Q: Which surface of the target, an actinomycete 2Fe-2S iron-sulfur cluster binding domain-containing protein, does this minibinder cover?

Target: MAIVTVDPSGEEIYLPADQTVLGGLYAAGYAYTIGCRRGGCGVCKVDLLEGGVTYDHPVADDVLSREERQEGVCLTCRAVPDGDITVRFRSGSLRLVQPLLRSLNEKSRLQAAASAPQPKE

Starting binder: SMSEKILEKFIFSAYDKAVEMLKNGASEKEVKKFIEKEASKLVKENPDDPEIVEMAKIYADHIFYNAKIVAEAS

In silico complex, binder last:
Amino acid sequence: MAIVTVDPSGEEIYLPADQTVLGGLYAAGYAYTIGCRRGGCGVCKVDLLEGGVTYDHPVADDVLSREERQEGVCLTCRAVPDGDITVRFRSGSLRLVQPLLRSLNEKSRLQAAASAPQPKE
Amino acid sequence: SMSEKILEKFIFSAYDKAVEMLKNGASEKEVKKFIEKEASKLVKENPDDPEIVEMAKIYADHIFYNAKIVAEAS
């Protein structure tokens, strides 16, 4: 499980392994107002403020430049969190459109936290 | 609304069972099939409710997604 925190609102989105940031937002009941879902147009770019991501398939430099990668820009339709991350949306807004799915996502987080190992040493 | 209450009950009851099935070693395919069967049953029980007919299958994918979060934490 990975937690994606959205700055500045502080919203926390809970993802199973191997899920993209954008896919996780939709699964938690949010709409992403930027319309690109294909990964090639660049409008789903966000600032990665904390943590890291991986890409299962190479992303072309004309889609996500080497400079953007070094500056911490990530492509949410393709990026898979590598642990917990914090992101900031650049020009769209994250809108909750399915409150029942948000409630379900919160329940799953609480149940997952109750089941997780608790290392003390 | 009545439709929202029916969907809420479906969502959380199917989720609870899906989590149990995954923890007991059921395959992802088996769990998805269970959830889809429960969604189809809900539609058959409410054939004239356009919200239920439209949303039951959409919610089925999300039920599995969240059950997987719990199963992965074990």

A: Its first and third helices cover the target helix running from Leu100 past Ala112, plus a neighbouring patch around Pro16 and Ala27. All structures and mutation effects here are computed, not measured.

Q: Does Asn66Met improve binding?

A: No, predicted binding worsens. The binder's Asn66 hydrogen-bonds to target Asn105 and Ser108. Methionine still touches both but makes neither bond, suggesting this spot needs a polar side chain.

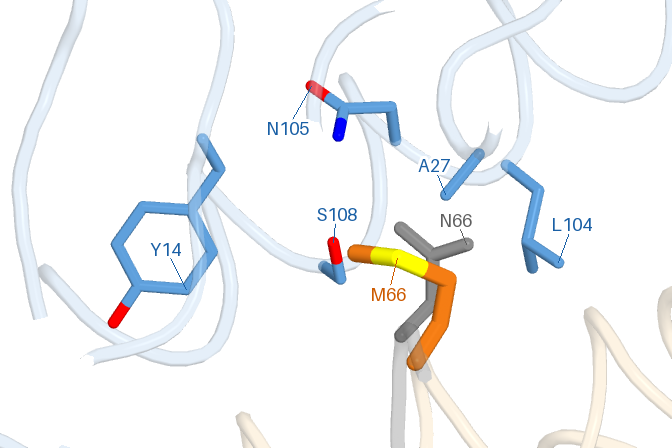
Asn66Met near Leu104, Asn105 and Ser108, with the old side chain gray, the new one orange and target residues blue. Each close-up shows one of several predicted models, with close polar atoms joined by dashes; a bond that most other predictions lack is treated as absent in the text.

Q: Ile63Tyr would impair recognition. True?

A: True, severely: no credible complex is predicted. The binder's Ile63 only grazes target Leu104, so lost contact explains little; a bulky ring may simply not fit.

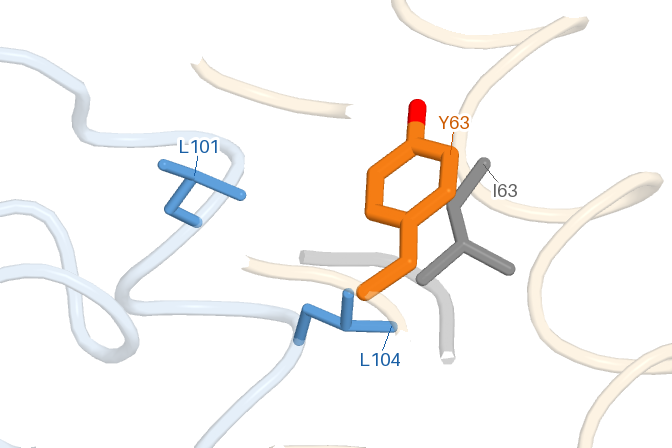
Ile63Tyr beside target Leu101 and Leu104.

Q: Characterise the effect of Val70Ala.

A: Favourable: modelled binding improves, making this the incumbent, or best design so far. Alanine keeps valine's contact with target Ser108 and gives up Gln111. Elsewhere, binder Glu72 gains a hydrogen bond to the target's Met1 backbone, while Asn66 loses contact with Ser108. A smaller residue may let the helix settle better.

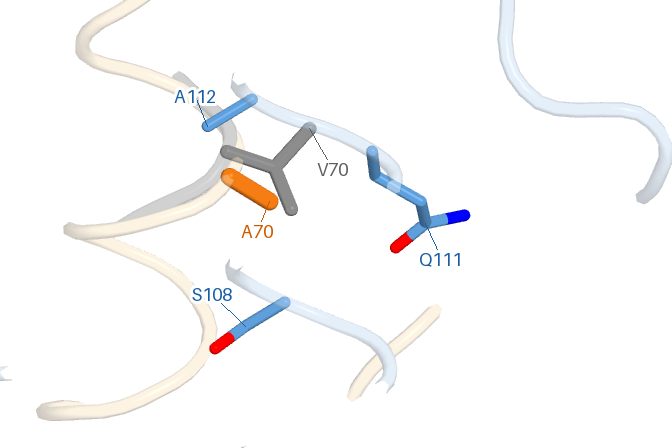
Val70Ala with target Ser108, Gln111 and Ala112.

Q: How is binding affected by Tyr15Trp?

A: Very negatively, in the prediction. Both rings lie against target Leu104, Lys107, Ser108 and Gln111, but tryptophan hydrogen-bonds to Ser108 in place of Gln111. Despite some new contacts elsewhere, binder Asp16 loses its salt bridge to Lys107. The larger ring probably shifts the interface.

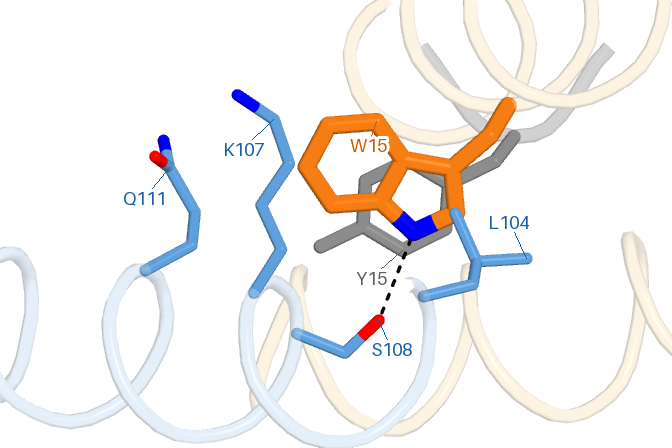
Tyr15Trp amid target Leu104, Lys107, Ser108 and Gln111.

Q: Does Tyr15Glu improve binding?

A: No, predicted binding is far worse, with no dependable placement. Glutamate could in principle pair with target Lys107, but it lacks the ring that covers Leu104 and its neighbours.

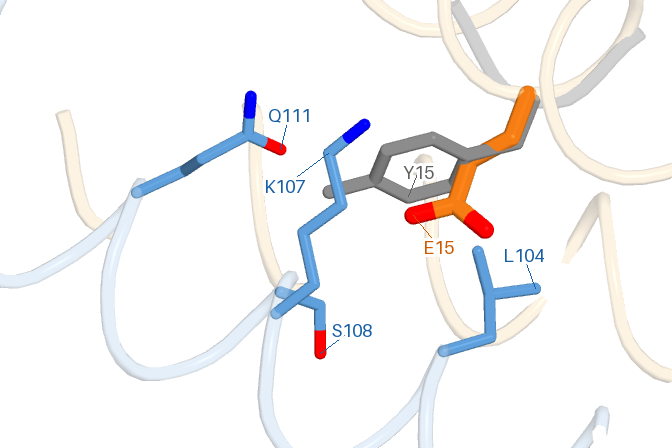
Tyr15Glu overlaid on the earlier pose, with target Leu104, Lys107, Ser108 and Gln111.

Q: Tyr59Trp would impair recognition. True?

A: Not true; predicted recognition improves, and this becomes the incumbent. Tryptophan gives up tyrosine's hydrogen bond to target Gln98, but still touches Gln98 and Leu101 and now reaches Leu100. Covering the leucines apparently outweighs that bond.

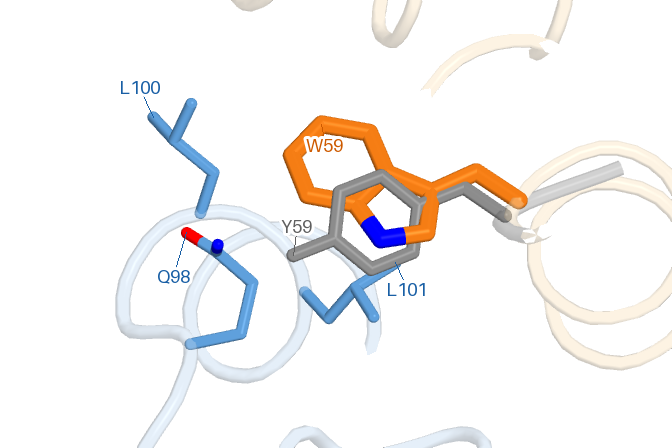
Tyr59Trp against target Gln98, Leu100 and Leu101.

Q: Characterise Ile11Phe+Asp16Tyr+Trp59His+Glu72Leu.

A: Highly unfavourable: the modelled binder finds no convincing position. The mutations alter two residues covering the target's leucines, remove the charge that pairs with Lys107, and take away the side chain suited to bonding with the Met1 and Ala17 backbone. No single one can be blamed.

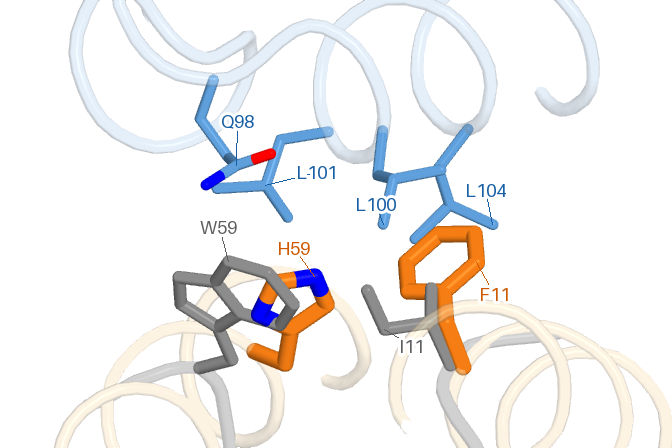
Trp59His and Ile11Phe overlaid on the earlier pose, with target Gln98, Leu100, Leu101 and Leu104.

Q: How is binding affected by Ser74Trp?

A: Negatively, by prediction. The binder's terminal serine only brushes target Ala116 and Pro117. The tryptophan residue hydrogen-bonds to the Ala112 backbone, but binder Tyr15 loses a bond to the Ser108 backbone, perhaps trading a central interaction for a peripheral one.

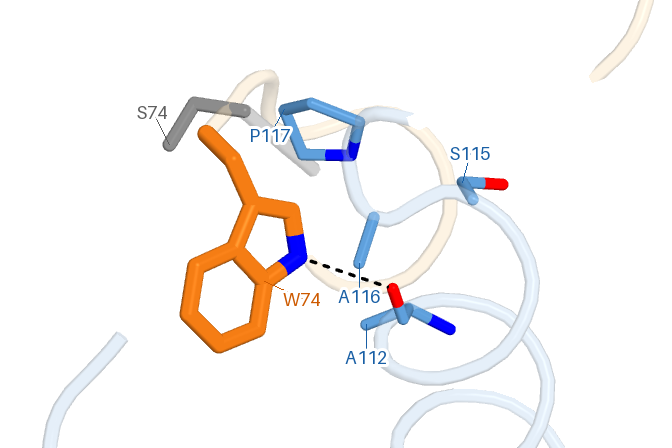
Ser74Trp near target Ala112, Ser115, Ala116 and Pro117.

Q: Does Glu4Leu improve binding?

A: No, it is predicted to be roughly neutral, so the incumbent stays. Leucine rests against target Leu100, which glutamate hardly reaches, but extra contact at this edge seems to add little.

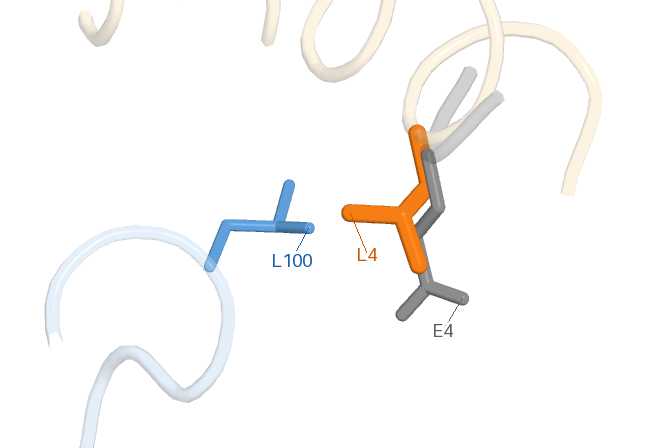
Glu4Leu beside target Leu100.

Q: Glu4Asp would impair recognition. True?

A: Not true; predicted recognition stays steady, and the incumbent remains. Both acids merely skim target Leu100, which again suggests a tolerant position.

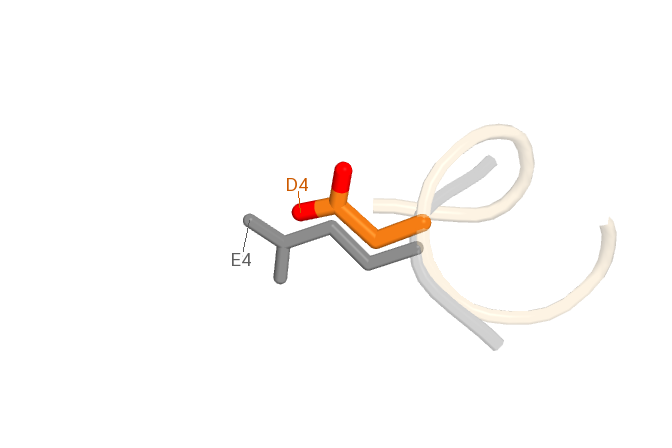
Glu4Asp, with no target residue close enough to draw.

Q: Characterise Asn66Phe.

A: Very unfavourable: no reliable complex is predicted. In the incumbent, Asn66 touches target Leu104 and hydrogen-bonds to Asn105 and the Ala27 backbone. Phenylalanine's side chain cannot make those bonds and probably crowds the site too.

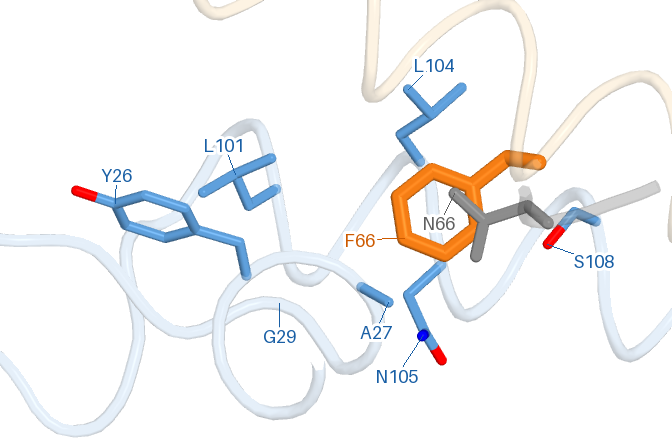
Asn66Phe among target Tyr26, Ala27, Leu104, Asn105 and Ser108.

Q: How is binding affected by Phe12Met?

A: Very negatively; the predicted arrangement becomes uncertain. The binder's Phe12 lies across target Ser103, Leu104 and Lys107. Methionine is also hydrophobic, so the ring's broad, rigid face is probably what matters.

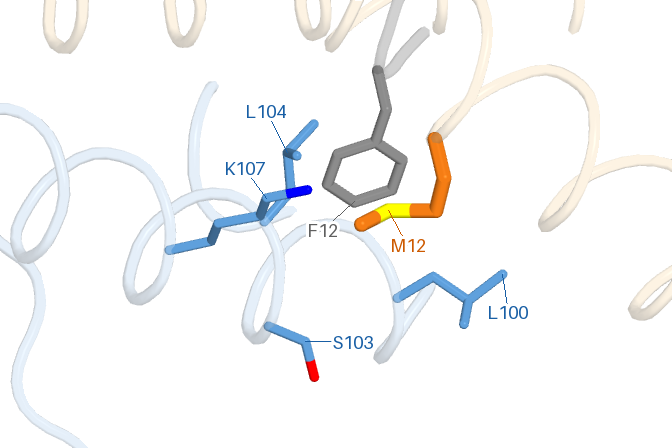
Phe12Met facing target Leu100, Ser103, Leu104 and Lys107.

Q: Does Glu8Leu+His62Leu+Asn66Met+Ile69Arg improve binding?

A: No, predicted binding is much worse, without a trustworthy complex. Asn66Met already hurt alone. Arginine also puts a charge where isoleucine nestles among target Met1, Tyr14, Leu15 and Pro16, while the leucines replace residues touching Leu100 and the Tyr26 patch. Their separate effects are unknown.

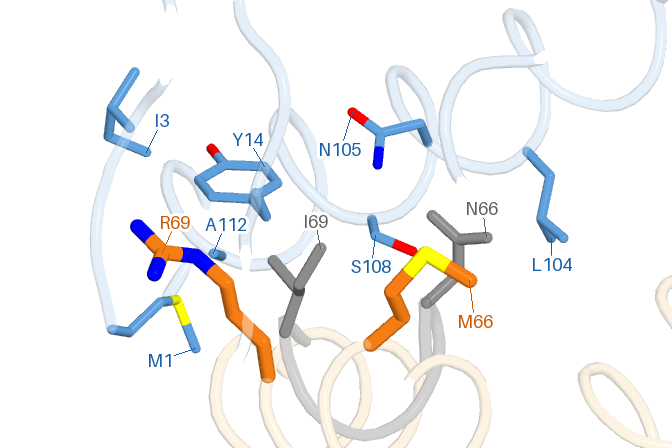
Ile69Arg and Asn66Met near target Met1, Tyr14, Leu104, Asn105 and Ser108.

Q: Ile11Leu+Met55Lys+His62Tyr+Tyr65Val would impair recognition. True?

A: Not true; predicted recognition improves greatly, giving a new incumbent. Binder Leu11 adds target Leu101 to its contacts with Leu100 and Leu104. Val65 touches Gln19 and Ala27 as well as Pro16, tyrosine's only partner in the previous incumbent. Tyr62 keeps histidine's neighbours, Tyr26, Ala27 and Leu101, and Lys55 just grazes Gln98, where methionine had no stable contact. A closer hydrophobic fit is plausible, but the credit belongs to the set.

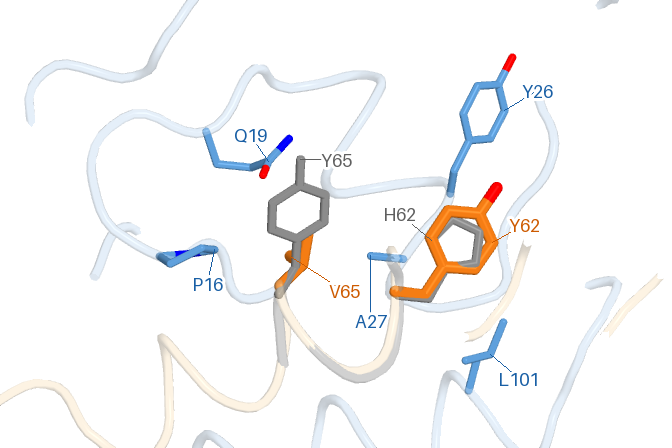
His62Tyr and Tyr65Val with target Pro16, Gln19, Tyr26, Ala27 and Leu101.

Q: Characterise Tyr15Arg+Lys55Asn+Asn66His+Ala70Tyr.

A: Strongly unfavourable: no convincing complex is predicted. Binder Tyr15 and Asn66, which hydrogen-bond to the target helix, are both replaced, and bulk returns beside target Ser108, where shrinking helped. Any of these could contribute; Lys55 has little contact to lose.

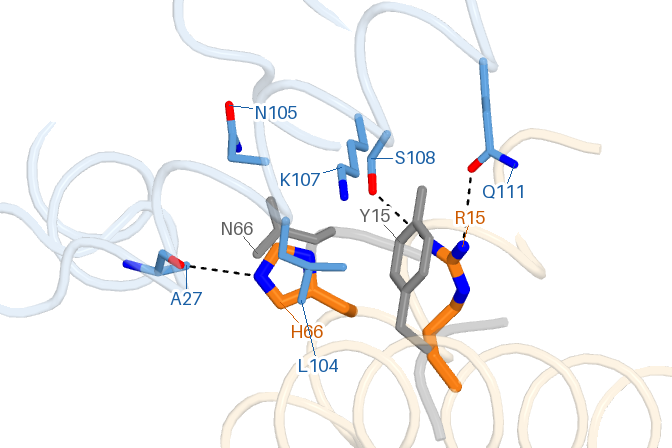
Asn66His and Tyr15Arg near target Ala27, Leu104, Asn105, Lys107, Ser108 and Gln111.

Q: How is binding affected by Val65Lys?

A: It isn't, really, in the prediction, so valine stays. Lysine keeps contact with target Gln19 and Ala27, though both it and binder Glu72 lose Pro16. Its long hydrocarbon stem may stand in for valine.

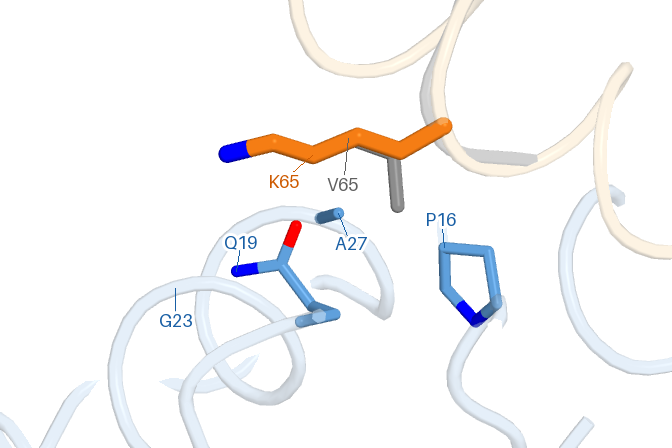
Val65Lys near target Pro16, Gln19, Gly23 and Ala27.

Q: Which design is best overall?

A: The one carrying Ile11Leu+Met55Lys+Tyr59Trp+His62Tyr+Tyr65Val+Val70Ala, with a confidently modelled interface and far better predicted binding than the start.

Final binder: SMSEKILEKFLFSAYDKAVEMLKNGASEKEVKKFIEKEASKLVKENPDDPEIVEKAKIWADYIFVNAKIAAEAS

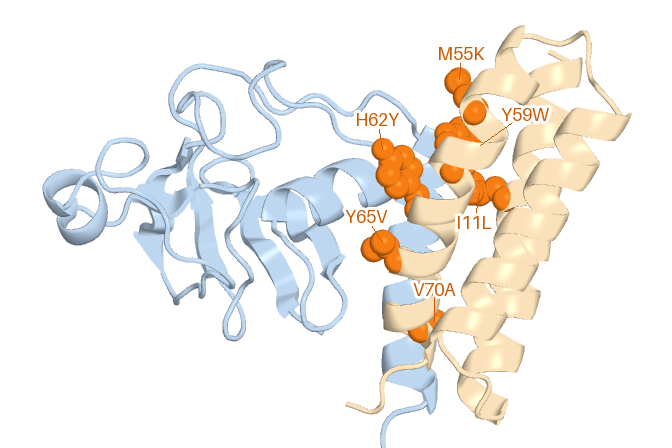
The final complex, target pale blue and binder pale orange, with changed side chains as orange spheres.

Q: What does this target want from a binder?

A: The predictions favour hydrophobic cover for target Leu100, Leu101 and Leu104: tryptophan at binder position 59, phenylalanine at 12 and, as part of a successful set, leucine at 11 and tyrosine at 62. They also favour precise polar partners, Tyr15 for target Ser108 and Gln111, and Asn66 for target Asn105 and the Ala27 backbone. Position 70 does best small.

The binder's Asp16 salt bridge, Ile69 hydrophobic contacts and Glu72 backbone bonds look worth keeping, though none is tested alone. Positions 4 and 65 tolerate the alternatives tried singly. The predictions argue against bulky aromatics at 63 and 74, hydrophobic replacements at 66, and exchanging the rings at 12 and 15, even for chemically similar residues.